# A nanobody against an ArsR family transcriptional regulator from Hyphomicrobiales

Target sequence: MIYPASDTALARVLKALGHPARLAIVRALLEQEGCCCGDIVRRLPLAQSTVSEHLRVLKEAGLVIGNIEGPRACYAIDRAAYATAISALSGLMPPAGAAGACQERTLLAAEDGQ

Starting nanobody, numbered sequentially: QVQLQESGGGLVQAGGSLRLSCAVSGITVSDANTYWYRQAPGKQRELVAIITIAGLPLYADSAKGRFTISRDNTKNTVYLQMDNLKPEDTAVYYCNARYDFDSYWGQGTQVTVSS

This is the structural model for those sequences.
Amino acid sequence: MIYPASDTALARVLKALGHPARLAIVRALLEQEGCCCGDIVRRLPLAQSTVSEHLRVLKEAGLVIGNIEGPRACYAIDRAAYATAISALSGLMPPAGAAGACQERTLLAAEDGQ
Amino acid sequence: QVQLQESGGGLVQAGGSLRLSCAVSGITVSDANTYWYRQAPGKQRELVAIITIAGLPLYADSAKGRFTISRDNTKNTVYLQMDNLKPEDTAVYYCNARYDFDSYWGQGTQVTVSS
């Protein structure tokens, strides 16, 4: 089965977000404005080896930009990547009332036997 | 050194199509977010479309349903397919690549849509 390129791209980003430590890192970075926001991430109660691995995953997904390695690390959240992922995920939802709803009539009839 | 070169502009009748190209050198195009902007005479430059590092697109309202941004990693090039063109689409179109904290611009390509 060949998936649409946009679904493959979205899945890659969502997989990168699918870890509590990476969500904590992303939340911390989103609360900062400007470049080189790594100082707030270094204050999280996470081992530094764990932080380095999570940052690599986030950078490979395009959610983090900049240099994530070494004593001169300077990185930040990619707000466009975050915004486009949210837009893509929201786009999975059909417009309200556009598709037929699951048939509740059978369930309501069974419950309405009073 | 990073260079962006737009091409594919020109004169087209309303309802027609054009495909713009942004050829990128000096960086790998999949390591950058790429933006298409346009600027009509006497107006401010406005965003048209984004394609992110991950390959996810986002469009301005004026472009939705008519324009498609895409990326070819083997040619290190980003495209903007513009369909059902209107005179209001007449502008200079610019590509912009944002690689980490750096921003690079092309020189622009003119699109003129006649009625």

All structures and binding outcomes here are computed predictions, not measurements.

## 1. Y35T and G55P

Binder Y35 grazes target A80, and binder G55 grazes target A9. How does Y35T with G55P compare with the starting design?

Its predicted affinity falls short, so the start is kept. T35 has no steady contact, P55 brushes target R12, and the binder shifts, separating its L56 from target L10. Either replacement could be responsible.

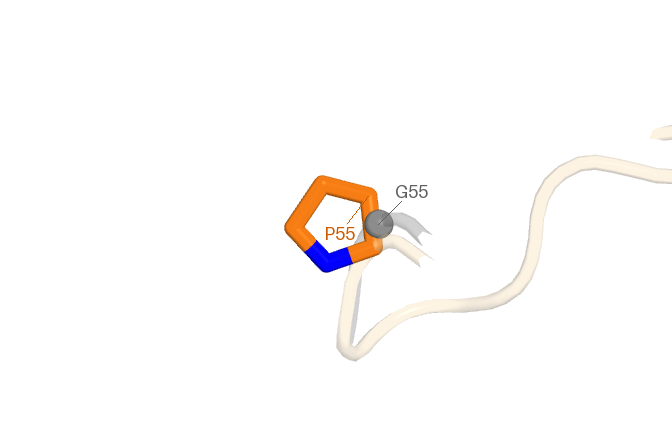
G55P, with the old binder overlaid on the new pose, the old side chain gray and the new orange; target residues, otherwise blue, are too distant to appear. Throughout, dashed lines are the polar contacts of just the one model drawn; a bond that most other predictions lack is treated as absent in the text.

## 2. T52S

Binder T52 rests against target A81 and T84. Does T52S damage binding?

It doesn't; predicted binding improves, and T52S is carried forward. S52 hydrogen-bonds to target T84, and binder N33, I50 and L58 gain contacts along that helix, although binder D100 loses its salt bridge. Removing a methyl group may let the surfaces settle closer.

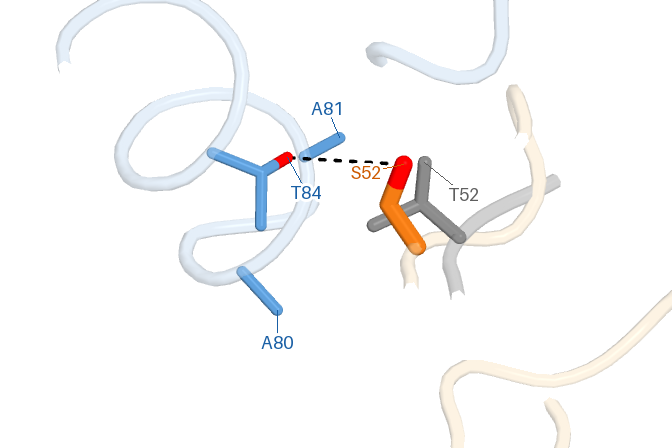
T52S beside target A80, A81 and T84.

## 3. Y99H and F101A

Binder Y99 has no steady contact, while F101 covers target C35, I65, G66 and C74 through A76. True or false: Y99H with F101A binds less tightly than the best design so far?

True in the model, so the pair is dropped. Neither new residue holds a contact, and binder D100 loses its hydrogen bond to target G66. Those losses may explain the decline, though neither replacement is isolated.

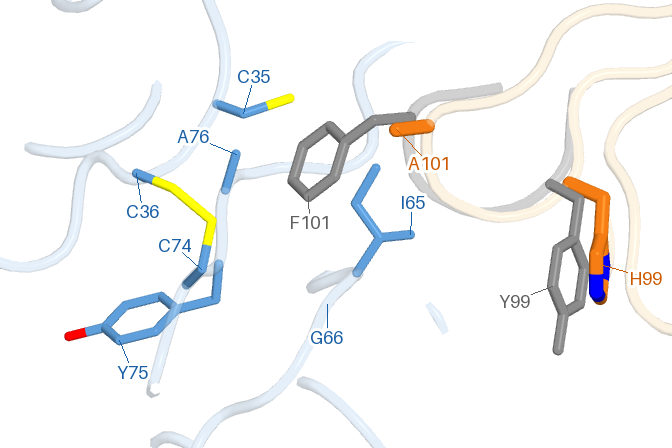
F101A and Y99H with target C35, I65, G66 and C74 through A76.

## 4. Y35S, L56V and F101I

Binder Y35 grazes target A80, L56 nestles among target A9, L10, T84, A85 and A88, and F101 covers the patch around target I65. How does Y35S with L56V and F101I compare with the best design so far?

It falls short in predicted affinity and is discarded. V56 reaches only target A9 and R12, I101 keeps part of its patch, and the binder shifts. The smaller side chains may fill the interface less well.

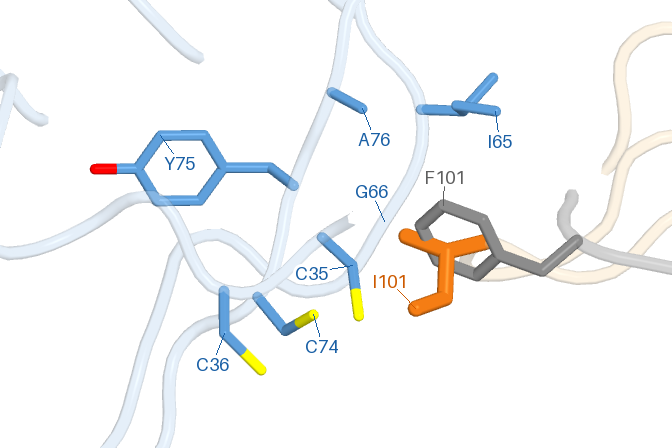
F101I near target C35, I65, C74 and Y75.

## 5. D31T and F101A

Binder D31 has no steady contact, and F101 still covers the patch around target I65. Does D31T with F101A damage binding?

It doesn't; computed binding improves, and both are kept. A101 meets target G66 and N67, while binder N33 and Y35 gain hydrogen bonds to the target's G62 backbone and D78, respectively. Since design 3 also contains F101A, the accompanying replacement evidently matters, but T31 has no steady contact to explain why.

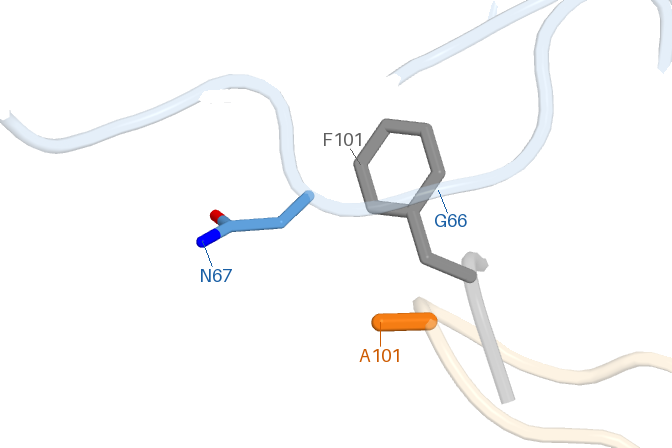
F101A by target G66 and N67, with the old binder overlaid on the new pose.

## 6. D100Y

Binder D100 now forms a salt bridge with target K59 and a backbone hydrogen bond with target G66. True or false: D100Y weakens binding?

True, it is predicted to bind less tightly, so D100 stays. Tyrosine keeps the backbone bond and leans on target K59, probably a poor substitute for charge pairing.

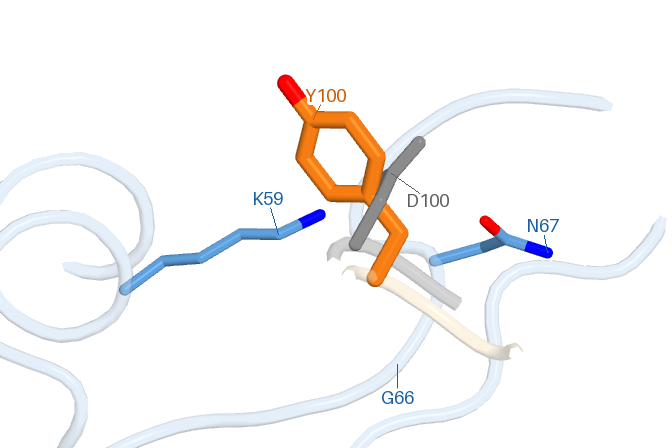
D100Y with target K59, G66 and N67.

## 7. I50F and A101M

Binder I50 sits against target A80, A81 and T84, and A101 against target G66 and N67. How does I50F with A101M compare with the best design so far?

Its predicted affinity falls far short, and neither is kept. The binder cannot be placed reliably, so crowding by the larger side chains is only a guess.

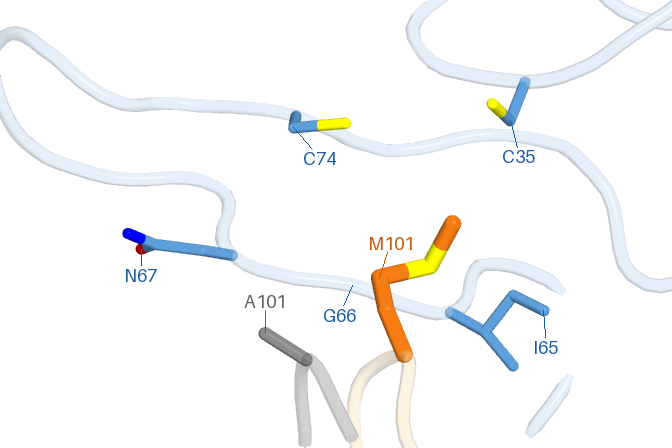
A101M with target I65, G66 and N67.

## 8. D100S

Binder D100 pairs with target K59 and bonds to the target's G66 backbone. Does D100S damage binding?

It doesn't; predicted binding is about the same, and D100 is retained. Serine hydrogen-bonds to target K59 and preserves the backbone bond, suggesting that a small polar group can stand in for the charge.

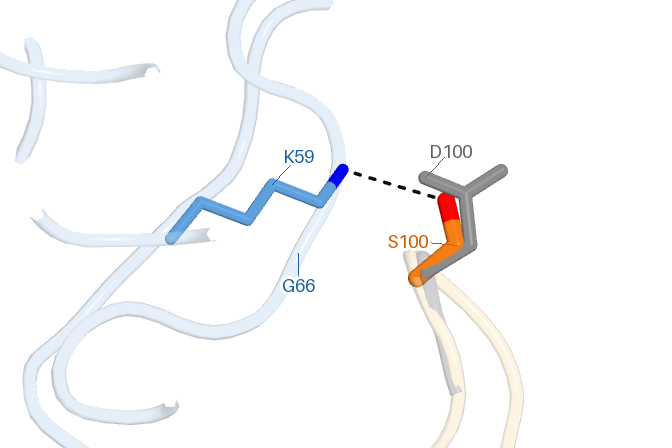
D100S beside target K59 and G66.

## 9. I50N, S52I and R98Y

Binder I50 touches target A80, A81 and T84, S52 touches target T84, and R98 touches target I65. True or false: I50N with S52I and R98Y weakens binding?

True, by a large predicted margin, and all are dropped. N50 hydrogen-bonds to target T84, I52 meets target A81 and T84, and Y98 stays on target I65. Binder A54 and L56 lose contacts, so poorer nonpolar packing may outweigh the new bond.

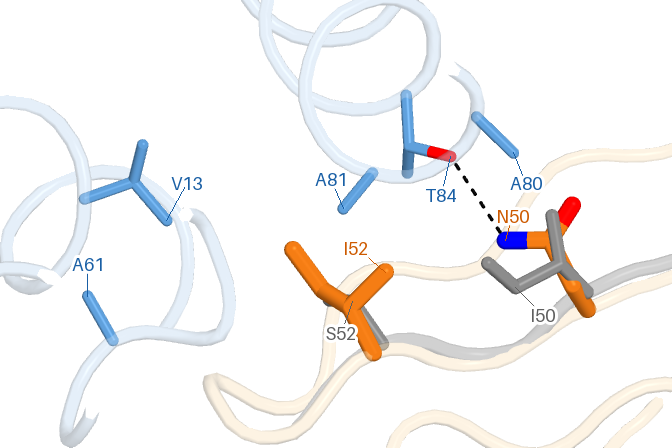
I50N and S52I near target A80, A81 and T84.

## 10. A54G and A101G

Binder A54 lies against target A9, and A101 against target G66 and N67. How does A54G with A101G compare with the best design so far?

Modelled binding is far weaker, so both alanines stay. No dependable pose emerges; glycine may cost packing and loosen both loops.

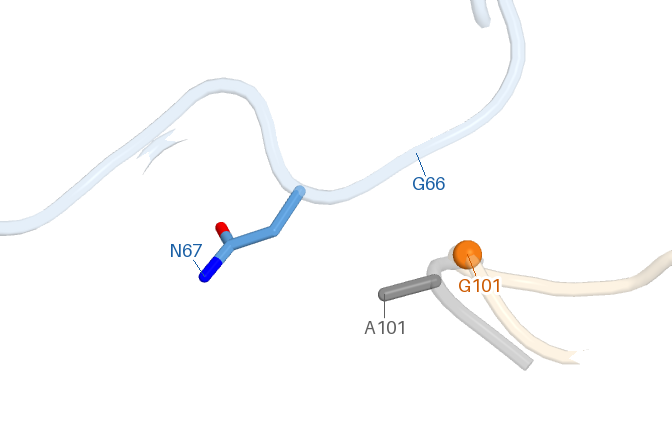
A101G with target G66 and N67.

## 11. P57T, R98K and S103E

Binder P57 skims target T84, R98 rests on target I65, and S103 has no steady contact. Do P57T, R98K and S103E together damage binding?

They don't; predicted binding improves, and all are carried forward. The contacts are essentially unchanged and do not explain the gain.

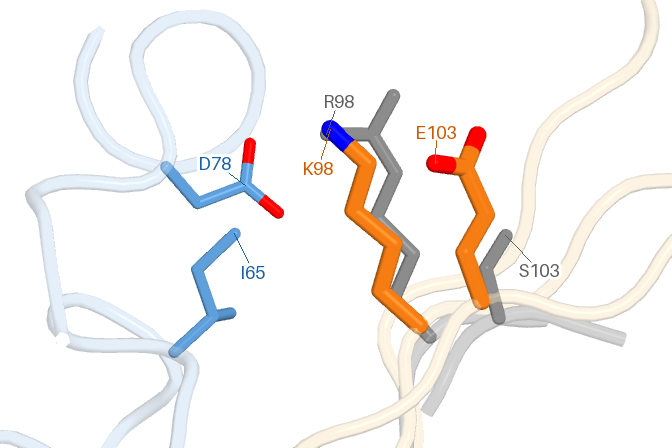
R98K and S103E with target I65 and D78.

## 12. I50M, G55L and D100N

Binder I50 contacts target A80, A81 and T84, G55 grazes target A9, and D100 holds target K59 and G66. True or false: I50M with G55L and D100N weakens binding?

True, computed binding is much weaker, and the design is discarded. With the pose uncertain, no particular contact or replacement can be blamed.

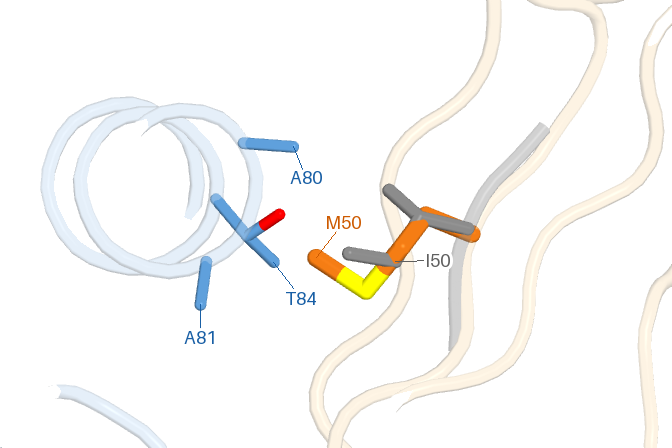
I50M beside target A80, A81 and T84.

## 13. N33D, I50Y and L56I

Binder N33 hydrogen-bonds to target G62 and D78, while I50 and L56 lie along the target's T84 helix. How does N33D with I50Y and L56I compare with the best design so far?

It falls far short in predicted affinity and is dropped. No reliable pose shows why, though repulsion between binder D33 and target D78 is plausible, as is poor nonpolar fit.

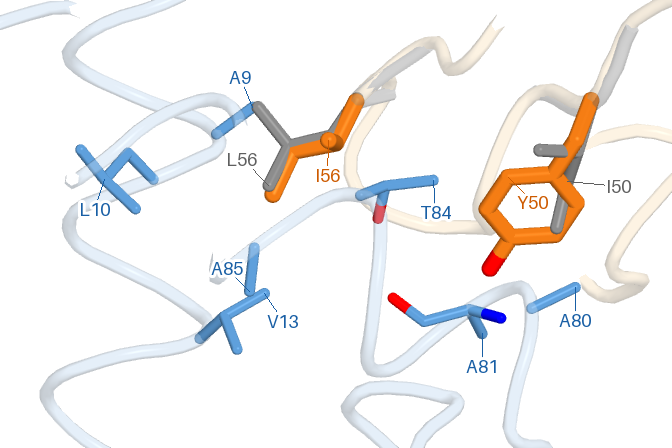
L56I and I50Y overlaid on the earlier pose, near target A9, L10, A80 and T84.

## 14. L58G

Binder L58 leans on target A83 and T84. Does L58G damage binding?

It does; predicted binding suffers, so L58 stays. Glycine only brushes target T84, and new contacts from binder I53 and A54 to target R12 apparently cannot repay the lost packing.

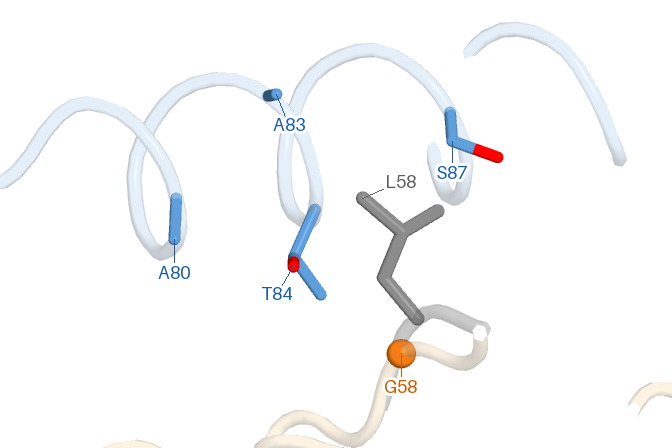
L58G with target A83, T84 and S87.

## 15. S52T, I53L and K98R

Binder S52 now skims target A81 and T84, I53 touches target G62, and K98 touches target I65. True or false: S52T with I53L and K98R weakens binding?

True in the prediction, so none is kept. T52 presses on target A81 and T84, L53 adds target A61, and R98 forms a salt bridge with target D78, but binder L56 loses target T84. Design 2 hints that threonine contributes to the decline.

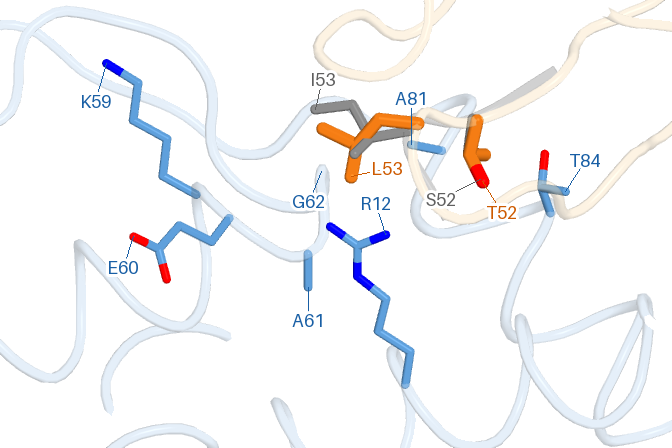
I53L and S52T with target A61, G62, A81 and T84.

## 16. T57P and A101M

Binder T57 grazes target T84, and A101 meets target G66 and N67. How does T57P with A101M compare with the best design so far?

Its predicted affinity falls far short, and both are dropped. P57 skims target T84 and S87, and M101 regains most of phenylalanine's patch, but the hydrogen bonds gained in design 5 disappear. Bulk at binder position 101 may compete with them.

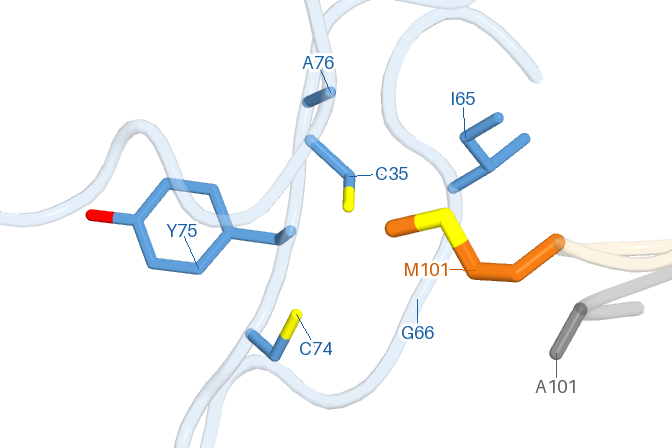
A101M near target C35, I65 and Y75, with the old binder overlaid on the new pose.

## What the predictions favor

Design 11 is the overall best, predicted to bind far better than the start. It carries D31T, T52S, P57T, R98K, F101A and S103E.

Final sequence: QVQLQESGGGLVQAGGSLRLSCAVSGITVSTANTYWYRQAPGKQRELVAIISIAGLTLYADSAKGRFTISRDNTKNTVYLQMDNLKPEDTAVYYCNAKYDADEYWGQGTQVTVSS

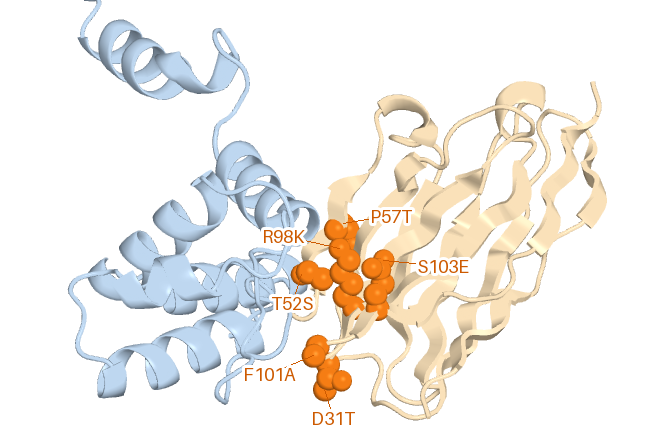
The final complex, with the target pale blue, the binder pale orange and changed side chains as orange spheres.

Against the target's alanine-rich helices around A9 and T84, the predictions favor aliphatic binder residues I50, A54, L56 and L58, with a small serine at 52. Of these aliphatic residues, only L58 is tested alone.

At the target's loops, they favor hydrogen bonds from binder N33 and Y35 to target D78, and from N33 to target G62. Binder I53 and K98 supply packing, and aspartate or serine at 100 partners target K59. Alanine suits position 101 when accompanied by T31.

The predictions disfavor tyrosine at binder position 100 and glycine at 58. Every combination that replaces I50, or puts methionine or glycine at 101, fares far worse, although accompanying replacements may share the blame.